Swapping side chains on a nanobody against an asparagus pentatricopeptide repeat protein

The target was pentatricopeptide repeat-containing protein At1g05600-like isoform X1, from Asparagus officinalis.

Target sequence, possibly a single domain: MCNRGFRPTVGLYEKKIAALCDDKRVGDAVRALETEMKGRGCVPSVRVYDLIMGGFCKEGKAMRAAEMLKRMERQVGCVAKKESFEIVVNGLLGERKFVEASEVLEKMARRRYWAGGEVYSEVVRGLCCAGRRYEAVLWLEEMASQEKVPEVSAWSSLVSLVCVDHDSVQLSSCLDSVADD

Starting nanobody, numbered sequentially: EVQLVESGGGLVQPGGSLRLSCAASGRTSGISIMAWFRQAPGQEREFVAGIFWRVGITLYADSVRGRFTNSRDNSKNTLYLQMNSLRAEDTAVYYCAAAKLLFGLGPDDPSSYDYWGQGTLVTVSS

A model of the two together, with the target as the first chain:
């Protein structure tokens, strides 16, 4: 029987997974991760997970990228980087999944990974549209604490969006939270 | 590392007014919200009013809306509660609370707050 002692390096799998993602074959990249890398005891790197998550986002499957981020977080010895979270947040925002983006952004805040101010502004607007105004106020406060406040007219618009008192239930109070999706 | 000291409680007649103060000291940087809670005998602590510290957005319990006004003085790290049109059911120990990070729970949940004062008694009685 031929010698099977040769083990592909993590770098070799990174190249294979990158090529599969470039070919819009992200499902094949996930199979390579789960059956080939892990089956041969090759521990997936942060780079591998980032490639797959980026591939999912490019295919308009940001929720699958978010699931992959959760898998990476559960893997012993694999620590998600700021860039890992940013891939998923930006993908979710691009698909208008604002509640889900807010949840990932909260994980970033707990790790002291600070997003750009436009990300926060986009999440604030999206949460308001979803009727989640209390959570939107939390992000306004976080923007202020991180000095990510935009120029005055943009800031006033965000504050007004959160605290409109003269209209329907969805615009009436900062405490009118909607239940989770 | 953050100390909160309430003052201004006392005895007042129904329809009267009181102003509570809460001075924050110590490592106060990063406080995101300060709030007033109250506790009547035999009751759980009840949210009264809060203010998101940097943005200045205020929150009120329905029972006090229109009668109580939250305000702050950023230069003194002091939270105020102006209580007007007081009623017997407003009788309670009033607590000041502060939190630096407020995710997952609401501003009306006492578990959201890391720092608490000792309380100041307000009695509304004829």
């Amino acid at each position: 029987m031929c010698n099977r002692g040769f083990r592909p390096t993590v770098g070799l799998y990174e190249k294979k997974i990158a090529a599969l993602c470039d070919d819009k074959r992200v499902g094949d990249a996930v199979r390579a991760l789960e059956t080939e890398m892990k089956g041969r005891g090759c521990v997936p790197s942060v780079r591998v997970y980032d490639l797959i998550m980026g591939g999912f986002c490019k295919e308009g499957k940001a929720m699958r990228a978010a699931e992959m981020l959760k898998r990476m977080e559960r893997q012993v010895g694999c620590v998600a980087k700021k860039e890992s979270f940013e891939i998923v947040v930006n993908g979710l925002l691009g698909e208008r999944k604002f509640v889900e983006a807010s949840e990932v952004l909260e994980k970033m805040a707990r790790r002291r990974y600070w997003a750009g101010g436009e990300v926060y502004s986009e999440v604030v607007r999206g949460l308001c549209c979803a009727g989640r105004r209390y959570e939107a106020v939390l992000w306004l406060e976080e923007m202020a604490s991180q000095e990510k406040v935009p120029e005055v007219s943009a800031w006033s618009s965000l504050v007004s969006l959160v605290c409109v008192d003269h209209d329907s239930v969805q615009l009436s109070s900062c405490l009118d939270s909607v239940a989770d999706d | 590392e953050v100390q909160l000291v309430e003052s201004g409680g006392g005895l007042v007649q129904p329809g009267g007014s009181l102003r509570l103060s809460c001075a924050a000291s110590g490592r106060t940087s990063g406080i995101s919200i300060m709030a007033w809670f109250r506790q009547a005998p035999g009751q759980e602590r009840e949210f009264v009013a809060g203010i998101f510290w940097r943005v200045g957005i205020t929150l009120y319990a329905d029972s006090v809306r229109g009668r109580f006004t939250n305000s702050r003085d950023n230069s003194k790290n002091t939270l105020y509660l102006q209580m007007n049109s007081l009623r017997a059911e407003d009788t309670a120990v009033y607590y000041c609370a502060a939190a630096k990070l407020l995710f997952g729970l609401g501003p009306d949940d006492p578990s959201s707050y890391d720092y608490w004062g000792q309380g100041t008694l307000v009695t509304v009685s004829s």

Every structure and every effect on binding described here came from computation rather than measurement.

1. The first trial paired W53->F with V55->Q in the nanobody's CDR2. W53 had grazed target E141, while V55 had rested against target L140 and W155 and hydrogen-bonded to E141 through the backbone. The predicted effect on binding was strongly negative. No reliable placement emerged, possibly because polar glutamine suited that greasy patch poorly, though either swap could have been responsible.

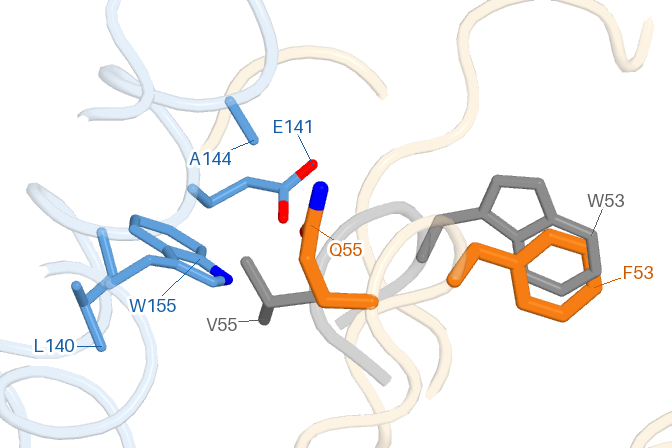
Binder swaps V55->Q and W53->F near target L140, E141 and W155, with old side chains gray, new ones orange and target residues blue. The close-ups each come from a single predicted structure, whose polar contacts are dashed; only those that persist from model to model count as bonds in the text.

2. Next came W53->R, I57->R and L59->W in CDR2, with L101->K in CDR3. I57 had contacted target V137 and C163, W53 had brushed E141, and neither leucine had a steady partner. The prediction classed this mutant as sharply affinity-reducing. Its docking was uncertain. Burying a charge at 57 was one plausible cost among the four changes.

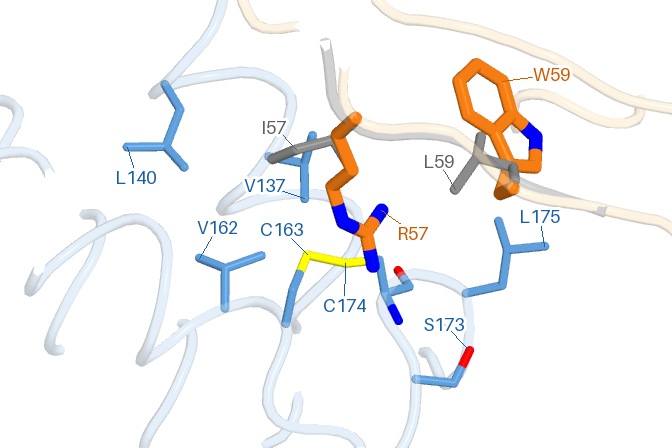
I57->R and L59->W overlaid on the earlier pose, with target V137, C163 and L175 among the residues drawn.

3. This trial combined I31->R in CDR1 with F52->D in CDR2. I31 had only skimmed target E141, whereas F52 had lain across Y134, V137, L138 and E141. Modelled binding deteriorated greatly, and the nanobody found no convincing position. Aspartate probably failed to cover the hydrophobic helix face, and it would also have brought a negative charge near target E141.

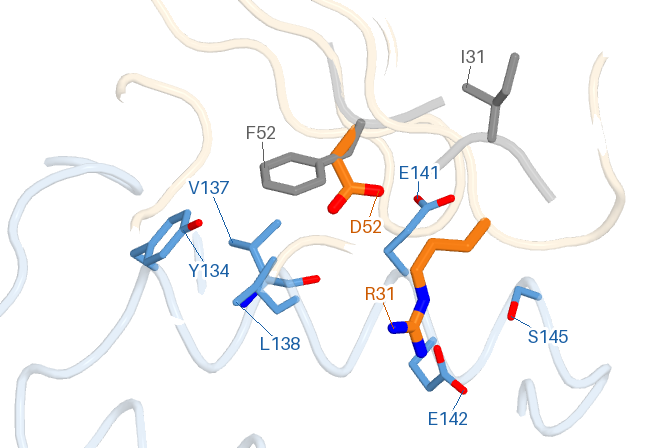
F52->D and I31->R superimposed on the earlier pose, near target Y134, V137, L138 and E141.

4. I57->D changed the residue against target V137 and C163, and G104->S changed a CDR3 glycine just within reach of target E106. Against the starting design, predicted binding was judged far worse. No dependable complex was modelled. Both charges had now fared badly at 57, suggesting a nonpolar site, although neither was tested alone.

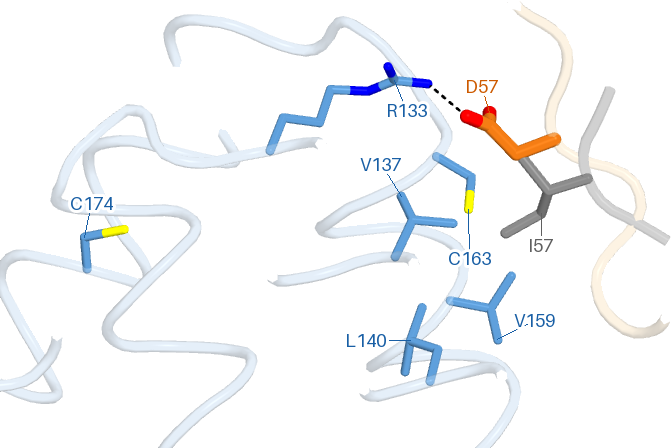
I57->D amid target V137, L140, V159 and C163.

5. L105->F and G106->R altered CDR3 neighbors that had each lightly touched target Y134. The computed effect on binding was positive, and this variant became the working design. F105 grazed target Y134 and L138, and R106 grazed Y134. The pose shifted, bringing binder L59 onto target L171 and binder F103 onto R110 but off L138. The gain may have come from this reseating, since the new side chains touched so little.

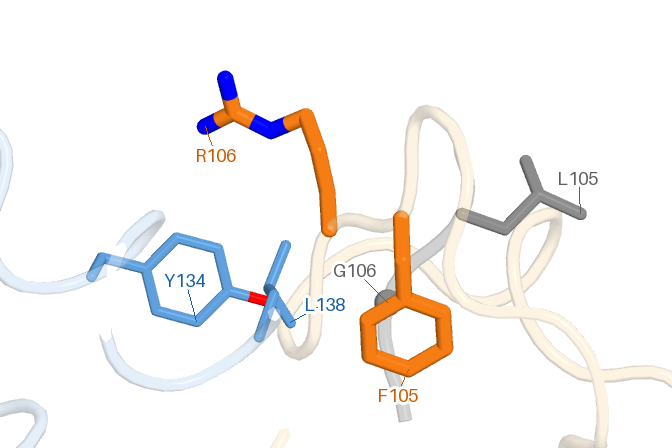
L105->F and G106->R beside target Y134 and L138.

6. F105->G removed the ring skimming target Y134 and L138, and D114->A changed a CDR3 residue with no lasting contact. The mutant was predicted to be affinity-neutral and was not kept. Neither new residue held a contact, so the ring at 105 appeared dispensable.

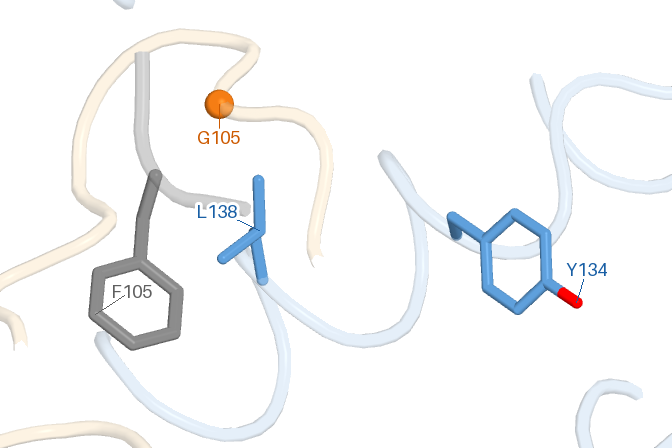
F105->G next to target Y134 and L138.

7. W53->D and G56->L both fell in CDR2, where W53 had brushed target E141 and G56 had made a backbone hydrogen bond to target S177. Expected binding fell steeply against the working design. D53 still grazed E141, and L56 just reached target S173. In the altered pose, binder L101 met E141, but binder R54 lost its salt bridge to that residue, and the contacts with target L171 and R110 vanished. Charge repulsion at 53 or crowding at 56 could have displaced the loop.

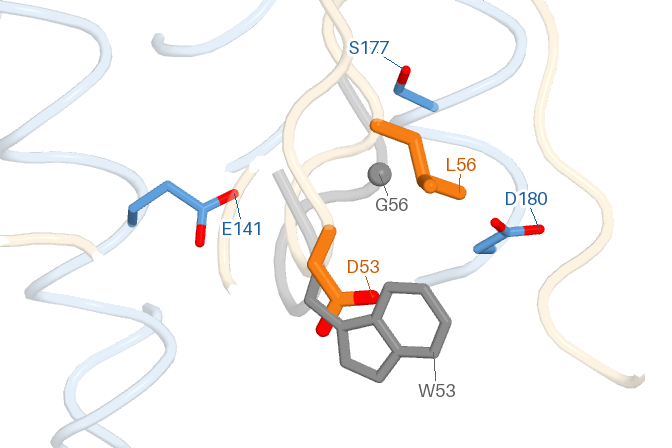
G56->L and W53->D with target E141, S177 and D180.

8. In CDR3, A99->G changed a residue with no steady contact, and R106->I replaced the arginine at the edge of target Y134. Modelled binding was judged equivalent, so the working design stayed. Neither new residue engaged the target, and binder F103 let go of target R110. Neither that contact nor the charge at 106 seemed essential.

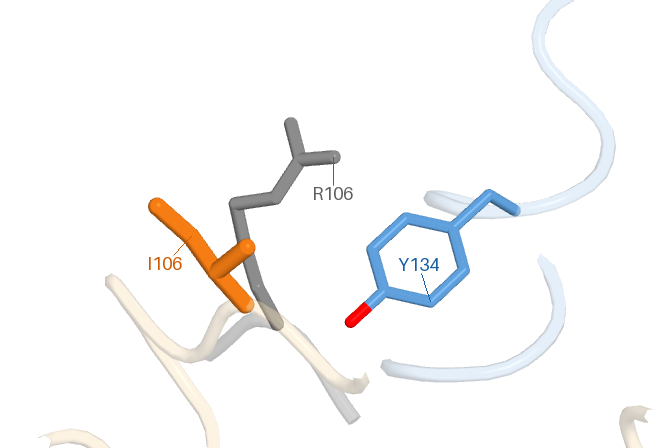
R106->I near target Y134.

9. R54->S in CDR2 accompanied L102->P in CDR3. R54 had contacted target E141, A144 and S145, holding E141 by a salt bridge and a backbone hydrogen bond. L102 had leaned on target L138 and E141. The predicted effect was neutral, and the pair was not retained. S54 kept the backbone bond and the A144 and S145 contacts, and made another hydrogen bond to E141. P102 merely brushed L138, while binder V55 gained packing against E141. These new contacts may have offset the missing salt bridge.

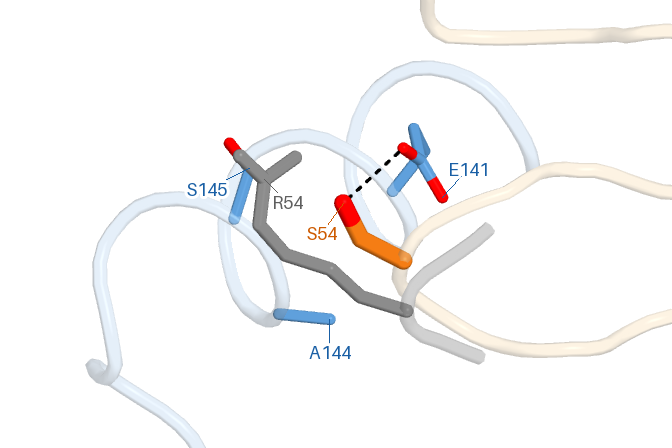
R54->S alongside target E141, A144 and S145.

10. L102->R and P107->M replaced CDR3 residues that had rested on target L138 and E141, and on target Y134, respectively. The mutant was classed as affinity-enhancing in the prediction and became the working design. R102 had no steady partner, but M107 formed a backbone hydrogen bond with Y134. Binder S32 gained a hydrogen bond to E141, L101 settled against E141, and L59 reached Y134. Removing proline frees a backbone NH and relaxes a loop, which may have helped, though the swaps were not separated.

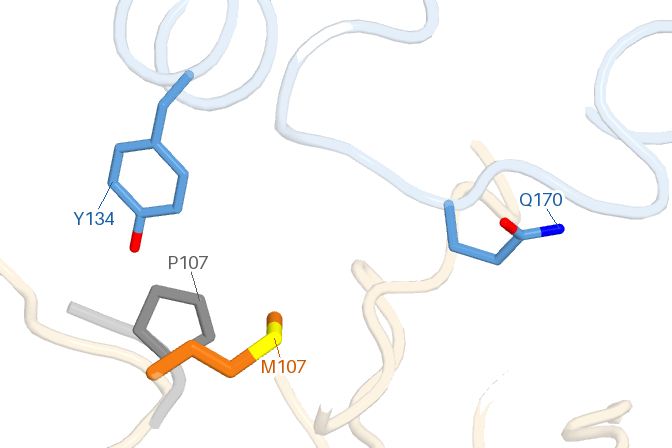
P107->M with target Y134 and Q170.

11. Four CDR3 swaps came together: L101->R, R102->L, F105->G and D114->A. L101 had contacted target E141 and E142, F105 had made a backbone hydrogen bond to target Y134, and R102 and D114 had held nothing. Predicted binding improved, and all four were carried forward. L102 now covered target L138, E141 and E142, G105 skimmed Y134, and R101 and A114 made no stable contact. Binder F103 regained L138 and M107 packed against Y134, while S32 left E141. Better nonpolar coverage of the helix was a plausible reason, but no single swap could be credited.

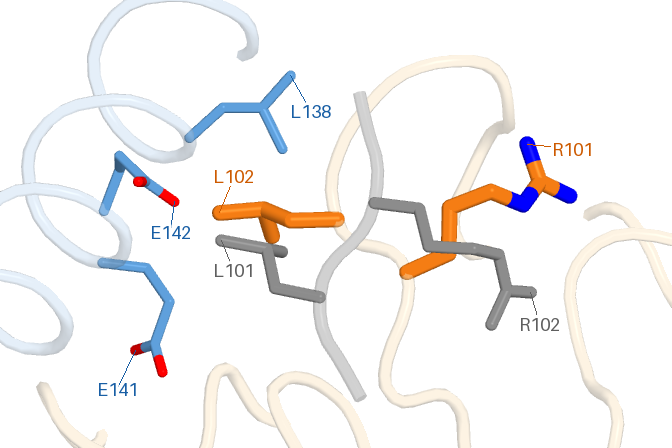
R102->L and L101->R by target L138, E141 and E142.

12. This trial made F52->L, V55->Y, I57->Y and R106->H. The three CDR2 residues had together covered target Y134, V137, L138, L140, E141, W155 and C163, while R106 had brushed Y134 and L175. Compared with the working design, computed binding was much worse. The model could not place the nanobody with confidence. Two bulky tyrosines and a smaller residue at 52 may have spoiled the fit, suggesting that shape mattered as well as hydrophobicity.

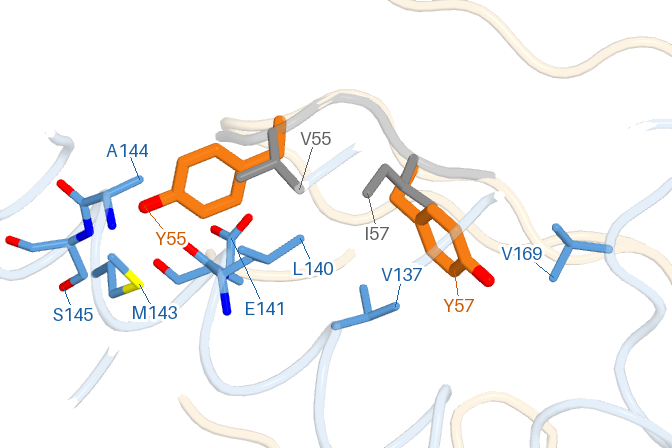
V55->Y and I57->Y laid over the earlier pose, near target V137, L140 and E141.

13. T58->F in CDR2 replaced a residue grazing target V169, and D108->L in CDR3 replaced one without a steady contact. The modelled effect on binding was heavily negative. F58 only skimmed target Q170 and L171, and L108 held nothing. The nanobody moved, gaining contacts through S32 and I57, but F52 lost target Y134 and L102 lost E141 and E142. The added bulk may have traded central packing for less useful contacts.

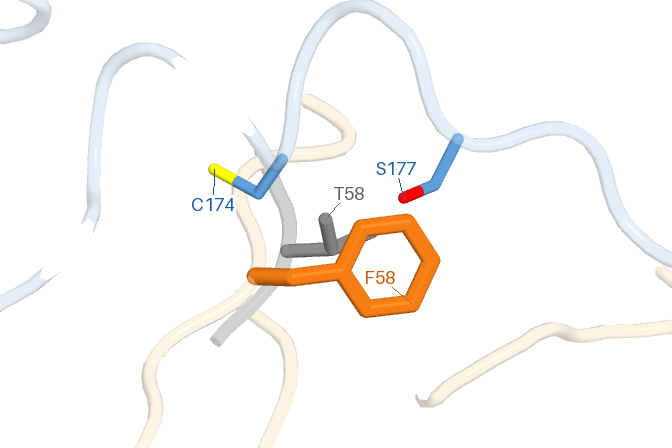
T58->F with target C174 and S177.

14. L102->R, G105->L, M107->L and S112->D all lay in CDR3. L102 had covered target L138, E141 and E142, G105 had brushed Y134, M107 had packed and hydrogen-bonded there, and S112 had no regular partner. The predicted classification was strongly affinity-reducing. L107 preserved both interactions, L105 added a backbone bond to Y134, and D112 stayed unengaged. However, R102 scarcely reached L138, and binder F103 slipped off it as the pose changed. Uncovering L138 may have hurt, but R102 had also featured in the improvement of trial 10, so context evidently mattered.

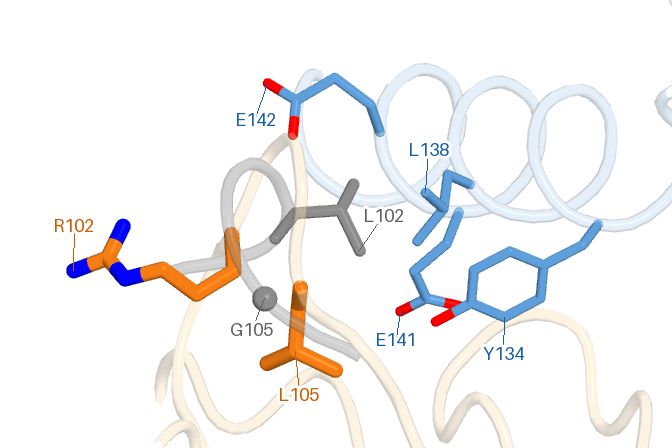
L102->R and G105->L near target Y134, L138, E141 and E142.

15. F103->M and R106->N followed in CDR3. F103 had sat against target E106, L138, W139 and E142, and binder R106 had lightly touched target Y134 and L175. Computed binding deteriorated markedly. M103 only grazed target E106 and R110, N106 brushed Y134, and the pose drifted, pulling binder L102 off target E141. Flexible methionine was probably a poor substitute for a broad, rigid ring.

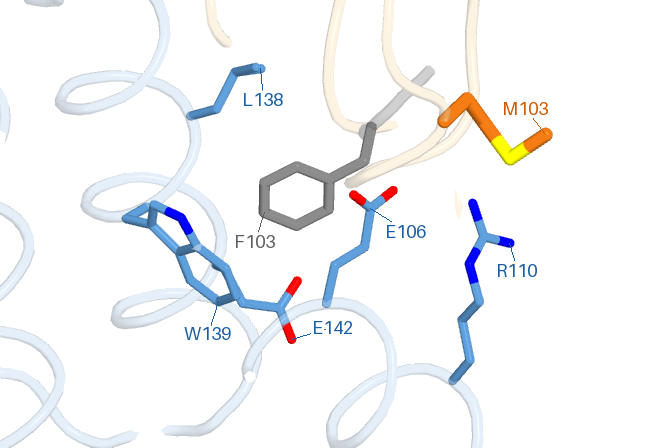
F103->M among target E106, R110, L138, W139 and E142.

16. F52->R replaced the ring over target Y134, V137, L138 and E141, and G105->K replaced the glycine bordering Y134. Set against the working design, expected binding was far worse. No trustworthy arrangement was found. Despite the acidic target E141 nearby, position 52 seemed to favor its aromatic ring, although every replacement there came with other swaps.

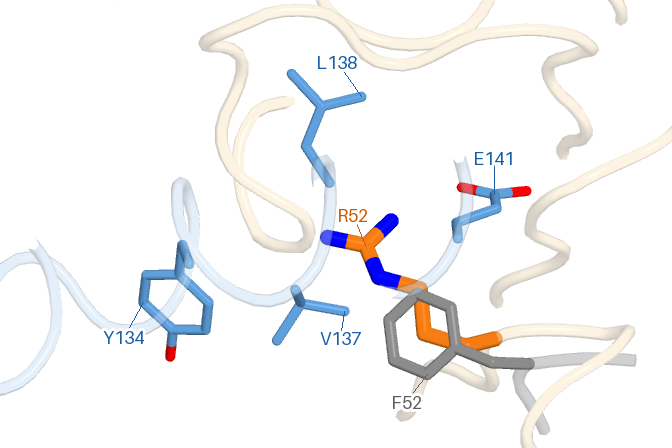
F52->R facing target Y134, V137, L138 and E141.

17. T58->S trimmed the CDR2 residue grazing target V169, while F103->M replaced the ring against target E106, L138, W139 and E142. The predicted effect was large and negative. S58 had no steady contact, and M103 retained E106, L138 and W139 but not E142. The pose shifted, and binder L102 lost target E141 and E142. Two large losses with different partner swaps pointed toward F103->M, without isolating it.

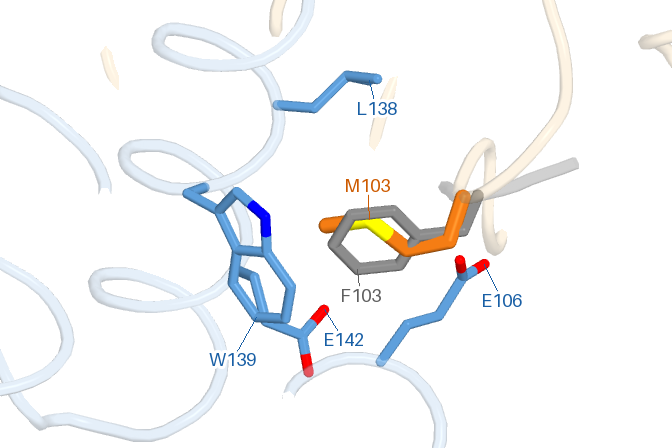
F103->M beside target E106, L138, W139 and E142.

The best design overall came from trial 11. It differed from the start by L101->R, L105->G, G106->R, P107->M and D114->A, and was predicted to bind far better, with a confidently modelled interface.

Final sequence: EVQLVESGGGLVQPGGSLRLSCAASGRTSGISIMAWFRQAPGQEREFVAGIFWRVGITLYADSVRGRFTNSRDNSKNTLYLQMNSLRAEDTAVYYCAAAKRLFGGRMDDPSSYAYWGQGTLVTVSS

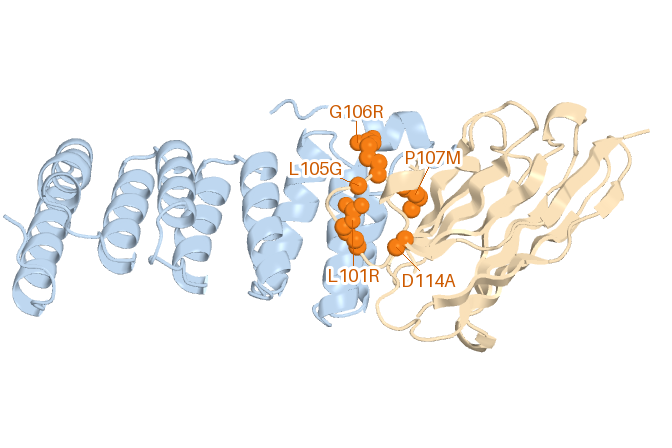
The whole final complex, with the target pale blue, the binder pale orange and side chains that differ from the start as orange spheres.

For this target, the predictions favored nonpolar coverage of the helix running from Y134 to S145. On the binder, that meant aromatic F52 over target Y134, V137 and L138, and aromatic F103 against L138 and W139. Compact, branched V55 suited target L140 and W155, as I57 suited V137 and C163. Binder position 54 accepted arginine or serine as a polar partner for target E141. Leucine at 102 gave useful but replaceable packing, and methionine at 107 offered packing and a backbone hydrogen bond to target Y134. Binder F47, L59 and R65 completed the rim around target Q170 and L171, while binder positions 105, 106 and 114 appeared more forgiving.

The predictions disfavored variants with charges at binder positions 52 or 57, glutamine at 55, tyrosines at 55 and 57, added bulk at 56 or 58, or methionine at 103. Because swaps always came in groups, each of these preferences remained an inference.